The starting design was a 73-residue minibinder set against a largely helical surface of a DUF4145 domain-containing protein from Arsenophonus apicola. All structures and binding effects described here were model predictions, and experiments might show otherwise.

Target sequence: MTLPTEDMPEDVKVNYLEAASIYKKSPRGAAVLLRLALQKLCKHLGGDGDNINDDLKKLADKDILSKTLVKVADTIRITGNNAIHPGIIDDRDVDDIAIKLFDFLNIIVRQAITEPKEIKSLYDSK

Starting binder sequence: SAAERVIDAFSDDPELYARVFDNPDEEALRRFLKFLKRFVRETGDPRLVDAAVDFYEAFRLFGGGDGDQAALQ

Predicted complex (target, then binder):
Amino acid sequence: MTLPTEDMPEDVKVNYLEAASIYKKSPRGAAVLLRLALQKLCKHLGGDGDNINDDLKKLADKDILSKTLVKVADTIRITGNNAIHPGIIDDRDVDDIAIKLFDFLNIIVRQAITEPKEIKSLYDSK
Amino acid sequence: SAAERVIDAFSDDPELYARVFDNPDEEALRRFLKFLKRFVRETGDPRLVDAAVDFYEAFRLFGGGDGDQAALQ
């Protein structure tokens, strides 16, 4: 399981680490806390906080996130009709989806926060 | 961790545990909030309050405004 990246907002990181602490005992619990973390991260980046899928699309339309990343979210069942809901998804799949959610959060932070900071640092060092 | 203690407390009400993950409708969330309030009151640990609130908020998001409810379309 991946550690939270340094640039992750603190309130998002709290939910990330909560999920990490229960992941092996309750993958479903971890996944639901990671969705809360994702909602908060989307709000940090300019999302409304009402619908994760809509927020990811808005962030991609603003070129904050790549459109490929939004398609990945649907494909790996983080969002959309394939999203995690325990009554439909078998427990082995929830384990896998939780791992992907940990990685997905870190990728968003890198793409939306870390990379822009690194680019800005290059031209600010003049 | 505090989140682990909340999960462990669900062993006392496995039907509620299954219900909030399978169908977090208004009644399930009301029962869950009642369960969390009792759990926090009986343990007295303020760190458990934060974890309990996080779970409640997460299930409200899962049931109320996220695409998960729409996934049944």
């Amino acid at each position: 399981m991946t550690l939270p990246t340094e640039d992750m907002p603190e309130d998002v990181k709290v939910n990330y680490l909560e999920a990490a602490s229960i992941y092996k005992k309750s993958p479903r619990g971890a996944a639901v806390l990671l969705r809360l973390a994702l909602q908060k991260l989307c709000k940090h980046l300019g999302g409304d906080g009402d619908n994760i899928n809509d927020d990811l699309k808005k962030l991609a339309d603003k070129d904050i996130l790549s459109k490929t990343l939004v398609k990945v979210a649907d494909t790996i069942r983080i969002t959309g009709n394939n999203a995690i809901h325990p009554g439909i998804i078998d427990d082995r799949d929830v384990d896998d989806i939780a791992i992907k959610l940990f990685d997905f959060l870190n990728i968003i932070v890198r793409q939306a926060i870390t990379e822009p900071k690194e680019i800005k640092s290059l031209y600010d060092s003049k | 961790s505090a989140a682990e203690r909340v999960i462990d407390a669900f062993s006392d009400d496995p039907e509620l545990y299954a219900r909030v993950f399978d169908n977090p409708d208004e009644e399930a969330l009301r029962r869950f909030l009642k369960f969390l309030k009792r759990f926090v009151r009986e343990t007295g640990d303020p760190r458990l309050v934060d974890a309990a609130v996080d779970f409640y908020e997460a299930f409200r998001l899962f049931g109320g405004g996220d695409g998960d409810q729409a996934a049944l379309q």

Binder helix 4 supplied much of the interface. Its Phe55, Ala58, Phe59 and Phe62 covered a hydrophobic patch that included target Ile22, Val32, Leu33 and Leu36, while its Asp54 hydrogen-bonded to target Asn15. Binder helix 1 ran along target Glu18, Ile22 and Lys25, and binder helix 2 met target Ser26, Arg28 and Gly29. Each variant was made from the best design so far, its parent, and compared with it.

## Variant 1: p.Ala3Leu

With p.Ala3Leu, predicted binding weakened sharply. Ala3, in binder helix 1, had rested against target Glu18, whereas the variant had no reliable placement on the target. Leucine was probably too bulky for this close approach.

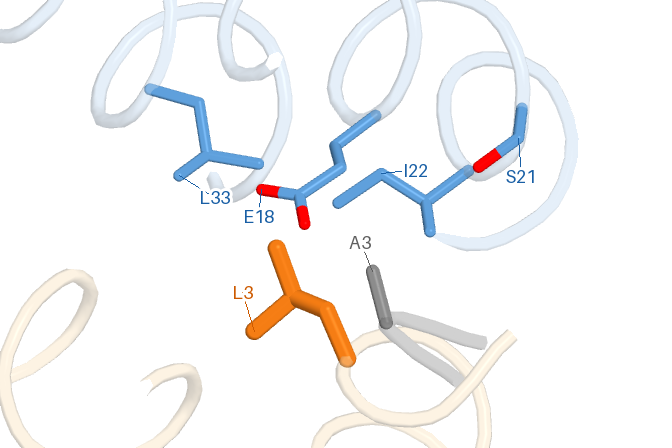
p.Ala3Leu near target Glu18, Ser21 and Ile22, with the old side chain gray, the new one orange and target residues blue. In every panel, a dashed line is a polar contact in that particular model; the description keeps to bonds found in a majority of the models.

## Variant 2: p.Phe55His

The p.Phe55His variant was predicted to engage the target far less strongly than the parent did. Phe55 had covered target Ile22, Val32 and Leu33; with histidine, the docking became uncertain. A polar ring probably suited these hydrocarbon side chains poorly.

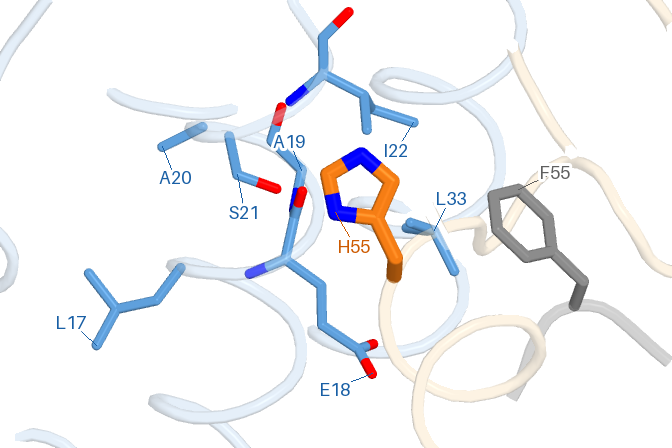
p.Phe55His, overlaid on the parent's pose, near target Glu18, Ile22 and Leu33.

## Variant 3: p.Ala71Val

By the model's reckoning, the p.Ala71Val variant was a stronger binder than the parent, and it became the new parent. Neither residue at this helix 5 position made lasting contact with the target. The binder shifted its pose, but the contacts did not explain the gain.

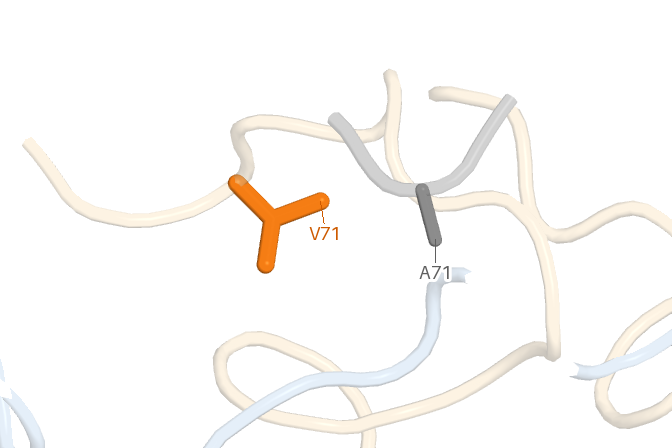
p.Ala71Val, with the parent overlaid on the variant's pose and no target residue close enough to draw.

## Variant 4: p.Ala58Ser + p.Phe59Ser

Introduced into the parent, p.Ala58Ser + p.Phe59Ser produced a large loss in predicted binding. Ala58 had nestled against target Val32, Leu33 and Leu36, and Phe59 against Val32. The variant could not be placed with confidence. Two hydroxyls likely made a poor cover for this nonpolar patch, though their effects could not be separated.

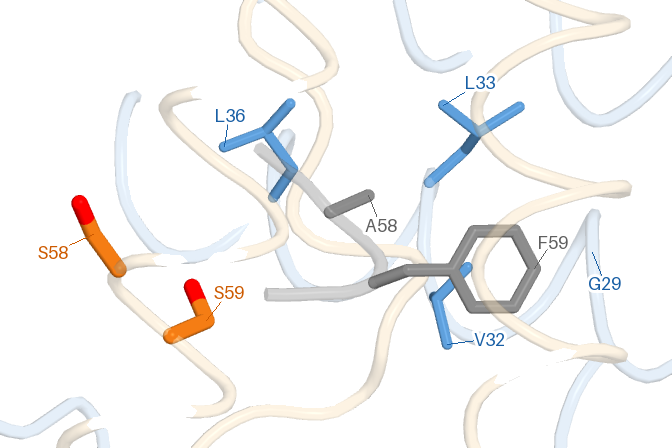
p.Ala58Ser + p.Phe59Ser, overlaid on the parent's pose, near target Val32, Leu33 and Leu36.

## Variant 5: p.Phe21Leu + p.Ala58Val

With p.Phe21Leu + p.Ala58Val, modelled binding fell steeply. Phe21, in helix 2, had lain against target Arg28 and Gly29, and no dependable complex emerged for the variant. Losing that flat ring, crowding target Val32, Leu33 and Leu36 with a branched residue at 58, or both could have been responsible.

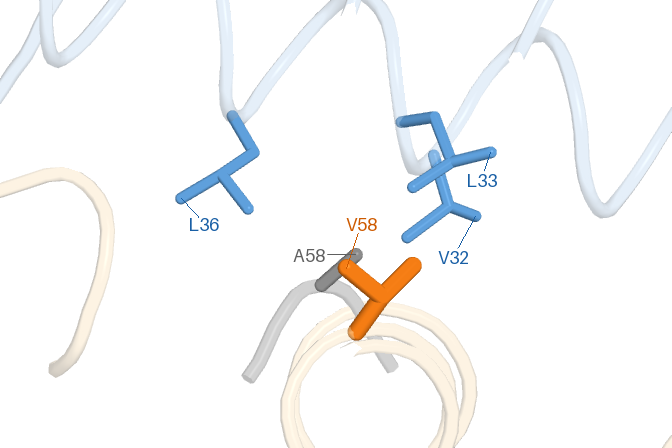
p.Ala58Val near target Val32, Leu33 and Leu36.

## Variant 6: p.Phe21His

The p.Phe21His variant was expected to engage the target less strongly than the parent did. In a shifted pose, His21 still lay against target Arg28 and gained a hydrogen bond to Ser26, but lost the contact with Gly29. The new bond apparently did not compensate for the larger, nonpolar ring.

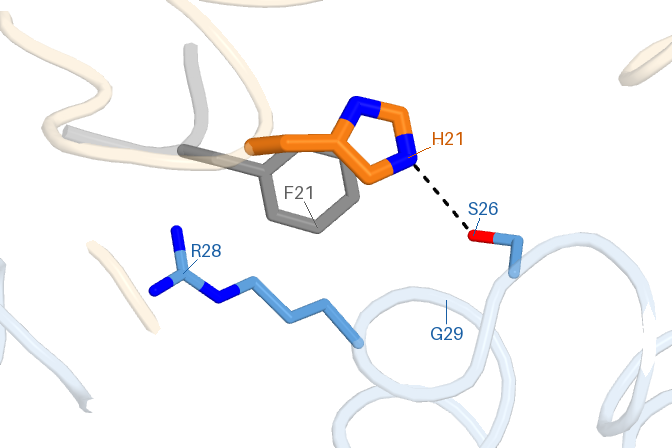
p.Phe21His near target Ser26, Arg28 and Gly29.

## Variant 7: p.Ala58Met

By the model's reckoning, the p.Ala58Met variant was a much weaker binder than the parent. Alanine's fit against target Val32, Leu33 and Leu36 gave way to an uncertain pose. Because methionine is also hydrophobic, this single substitution suggested that size was limiting.

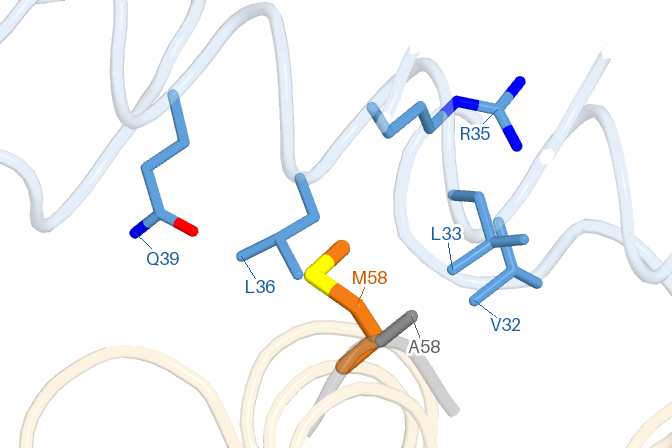
p.Ala58Met near target Val32, Leu33 and Leu36.

## Variant 8: p.Ala3Leu + p.Tyr17Phe

Introduced into the parent, p.Ala3Leu + p.Tyr17Phe produced a large loss in computed binding. The pair enlarged the residue facing target Glu18 and removed the hydroxyl with which Tyr17 could bond to target Ser26. No convincing pose resulted. Leu3 alone had done the same, so little could be learned about Phe17.

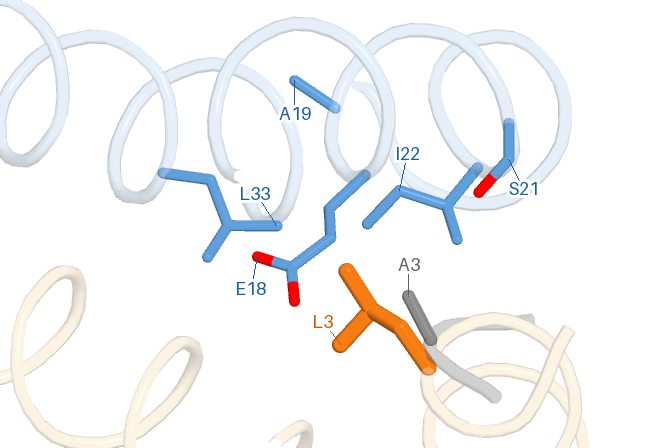
p.Ala3Leu, overlaid on the parent's pose, near target Glu18, Ser21 and Ile22.

## Variant 9: p.Asp22Leu

With p.Asp22Leu, predicted binding weakened. Asp22, in binder helix 2, had only grazed target Arg28, whereas Leu22 packed against target Ile88. As the pose moved, binder Phe21 gained contact with target Pro86 and a backbone hydrogen bond to Gly87, and binder Phe62 reached target His85. These additions did not account for the loss; removing a negative charge near Arg28 may have contributed.

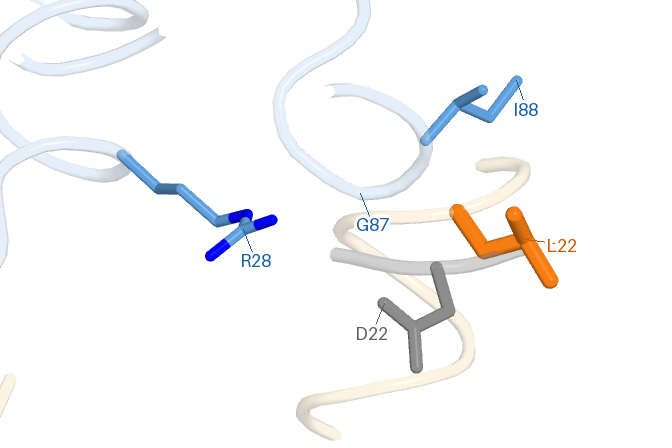
p.Asp22Leu near target Arg28, Gly87 and Ile88.

## Variant 10: p.Asp54Ala

The p.Asp54Ala variant was predicted to engage the target less strongly than the parent did. Asp54 had hydrogen-bonded to target Asn15 and packed against Glu18 despite their like charges. Ala54 scarcely reached either, and the binder shifted, forming a salt bridge from its Asp22 to target Arg28. Aspartate's fit seemed to be worth more than any relief from repulsion.

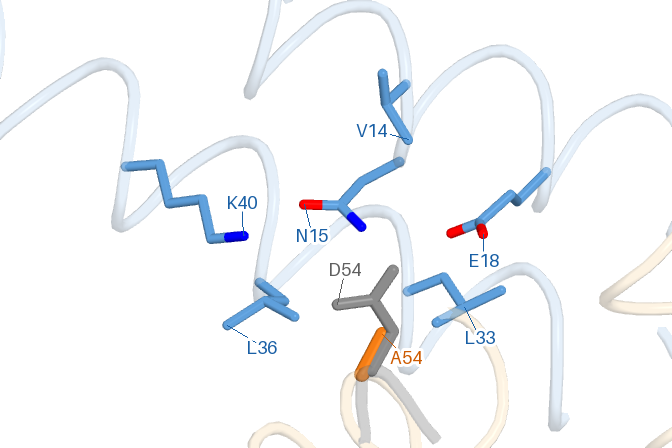
p.Asp54Ala near target Asn15, Glu18, Leu33 and Leu36.

## Variant 11: p.Ile7Arg + p.Phe62His

By the model's reckoning, the p.Ile7Arg + p.Phe62His variant was a far weaker binder than the parent. Ile7 had packed against target Ile22 and Ser26, and Phe62 against target Val32, Arg35 and Ile52. The variant found no clear docking position. Either substitution could have spoiled nonpolar packing, and Arg7 may also have been repelled by target Lys25.

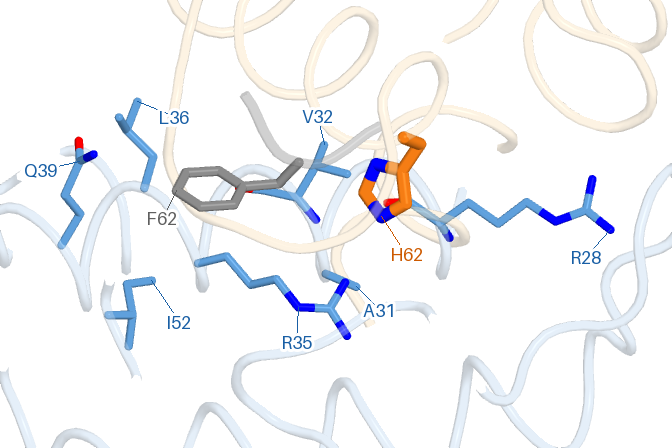
p.Phe62His, overlaid on the parent's pose, near target Val32, Arg35 and Ile52.

## Variant 12: p.Phe62Gln + p.Gly67Asn

Introduced into the parent, p.Phe62Gln + p.Gly67Asn produced a severe loss in predicted binding, and the pose became unreliable. Losing the ring against target Val32, Arg35 and Ile52 was the likelier cause, since Gly67 had no persistent target contact. Replacing a flexible loop glycine could nevertheless have mattered.

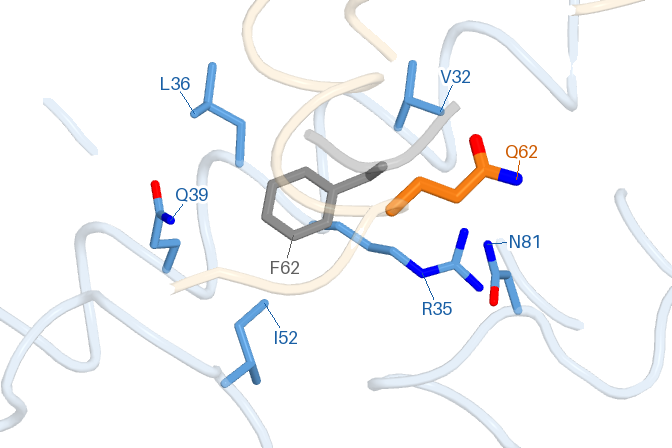
p.Phe62Gln, overlaid on the parent's pose, near target Val32, Arg35 and Ile52.

## Variant 13: p.Asp54Gln + p.Leu61Ile

With p.Asp54Gln + p.Leu61Ile, computed binding declined. Gln54 kept the hydrogen bond to target Asn15 but packed against Leu36 instead of Glu18. Leu61 had brushed target Leu36 and Gln39; Ile61 brushed only Gln39. The pose shifted, and binder Asp22 again paired with target Arg28. Keeping the Asn15 bond was thus insufficient, although neither substitution could be singled out.

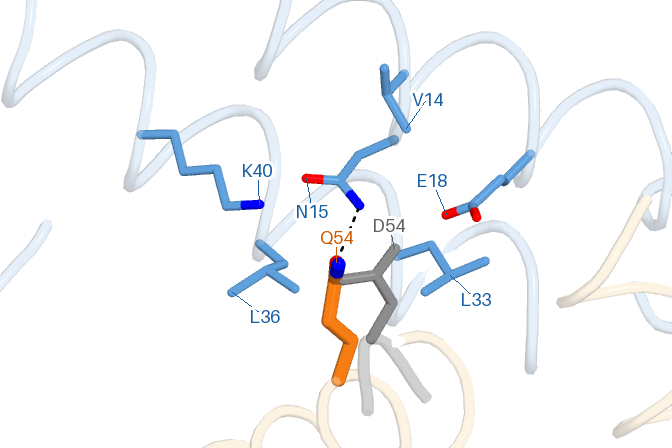
p.Asp54Gln near target Asn15, Glu18 and Leu36.

## Variant 14: p.Ile7Tyr + p.Phe62Tyr

The p.Ile7Tyr + p.Phe62Tyr variant was predicted to engage the target far more strongly than the parent did, and it became the new parent. Tyr7 preserved the packing against target Ile22 and Ser26 and added a hydrogen bond to Ser26. Position 62 moved from target Val32, Arg35 and Ile52 to the loop residues His85 and Pro86, and hydrogen-bonded to the Gly87 backbone.

In the altered pose, binder Tyr17 lost its bond to target Ser26, and binder Glu4 stopped packing against target Lys25. Tyrosine's combination of a broad ring and a hydroxyl plausibly suited these partly polar sites, but the gain could be credited only to the pair.

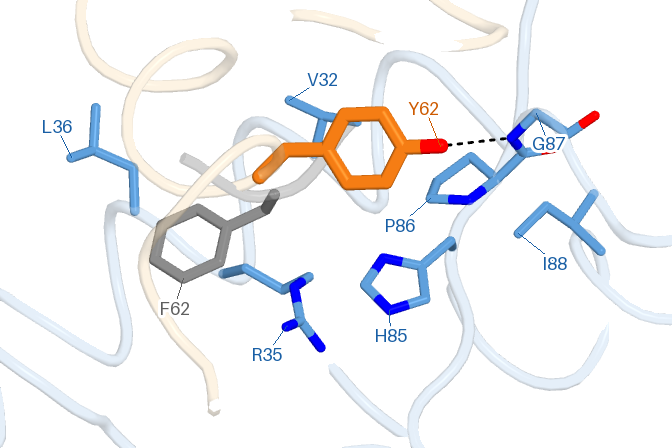
p.Phe62Tyr near target Val32, His85, Pro86 and Gly87.

## Variant 15: p.Gln69Val

By the model's reckoning, the p.Gln69Val variant was a stronger binder than the parent, and it was carried forward. Position 69, in helix 5, had no consistent target contact before or after. Elsewhere, binder Pro24 met target Pro86, and binder Tyr62 gained packing against target Ile84 and Ile89 while losing its Gly87 bond. The benefit was presumably indirect, perhaps through better seating against this loop.

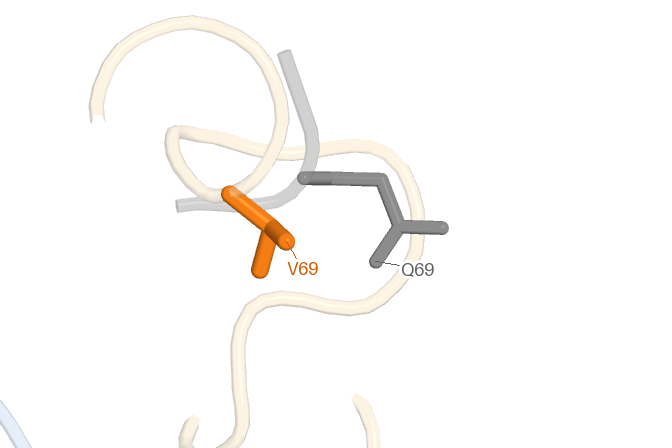
p.Gln69Val, with no target residue close enough to draw.

## Variant 16: p.Phe55Tyr + p.Leu61Ser

Introduced into the parent, p.Phe55Tyr + p.Leu61Ser produced a large loss in modelled binding. Tyr55 retained the contacts with target Ile22 and Leu33. Leu61 had by now packed against target Arg35, Leu36 and Gln39, but Ser61 merely skimmed Gln39. The pose shifted: binder Glu4 swapped target Ser21 for Lys25, binder Pro24 left target Pro86, and binder Ala58 left target Leu33. Lost packing at 61 was a plausible cause, as was a hydroxyl in the nonpolar site at 55.

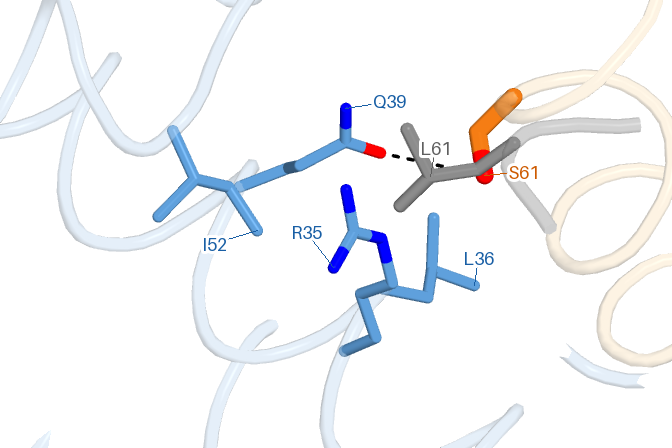
p.Leu61Ser near target Arg35, Leu36 and Gln39.

## Variant 17: p.Phe55Leu

With p.Phe55Leu, predicted binding held about steady, and the parent was retained. Leu55 kept the contact with target Leu33 but not Ile22, and binder Glu4 lost its packing against target Ser21. Set beside the histidine result, this suggested that hydrophobicity mattered more here than aromaticity.

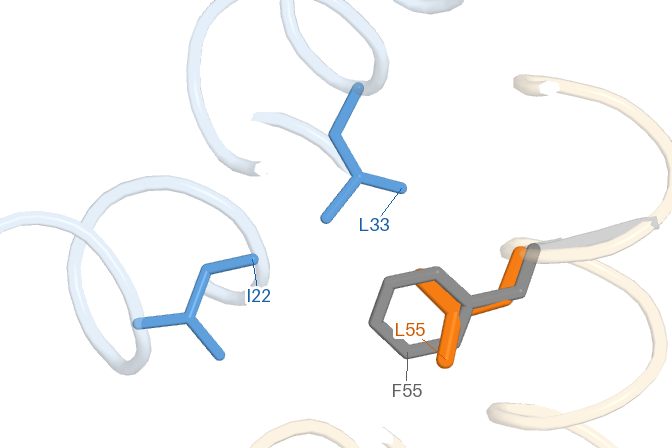
p.Phe55Leu near target Ile22 and Leu33.

## What the predictions favored

The best design was variant 15, which carried p.Ile7Tyr + p.Phe62Tyr + p.Gln69Val + p.Ala71Val. Its interface was modelled with confidence, and its predicted binding far exceeded that of the starting design.

Final binder sequence: SAAERVYDAFSDDPELYARVFDNPDEEALRRFLKFLKRFVRETGDPRLVDAAVDFYEAFRLYGGGDGDVAVLQ

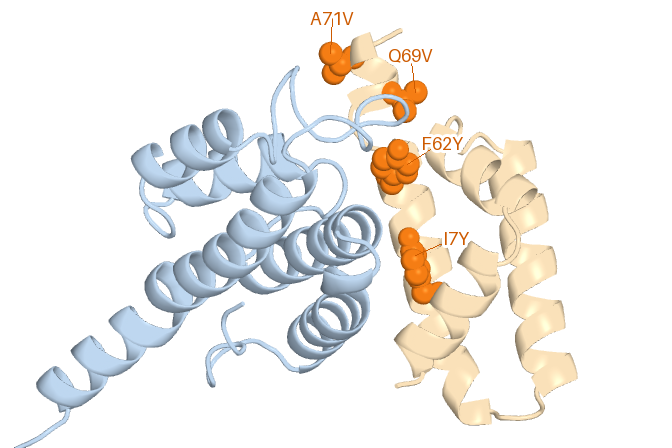
The final complex, with the target pale blue, the binder pale orange and side chains that differ from the start as orange spheres.

The predictions favored a nonpolar face over target Ile22, Val32, Leu33 and Leu36: phenylalanine or leucine at binder position 55 and a small alanine at 58. Phe59 and Leu61 completed this face, though neither was tested alone. Around it, they favored Ala3 and Asp54 beside target Glu18, Phe21 against target Arg28, and Asp22 nearby. Tyrosines at 7 and 62, tested together, served target Ser26 and the loop from Ile84 to Ile89, while valines at 69 and 71 helped without steady target contact.

The changes to avoid, by these predictions, were added bulk at 3 or 58, histidine at 21 or 55, and trimming Asp54 to alanine. Pairs that put serine at 58, 59 or 61, or histidine or glutamine at 62, also fared badly. Extra contacts alone did not ensure better predicted binding; each side chain apparently had to match the space and polarity of its site.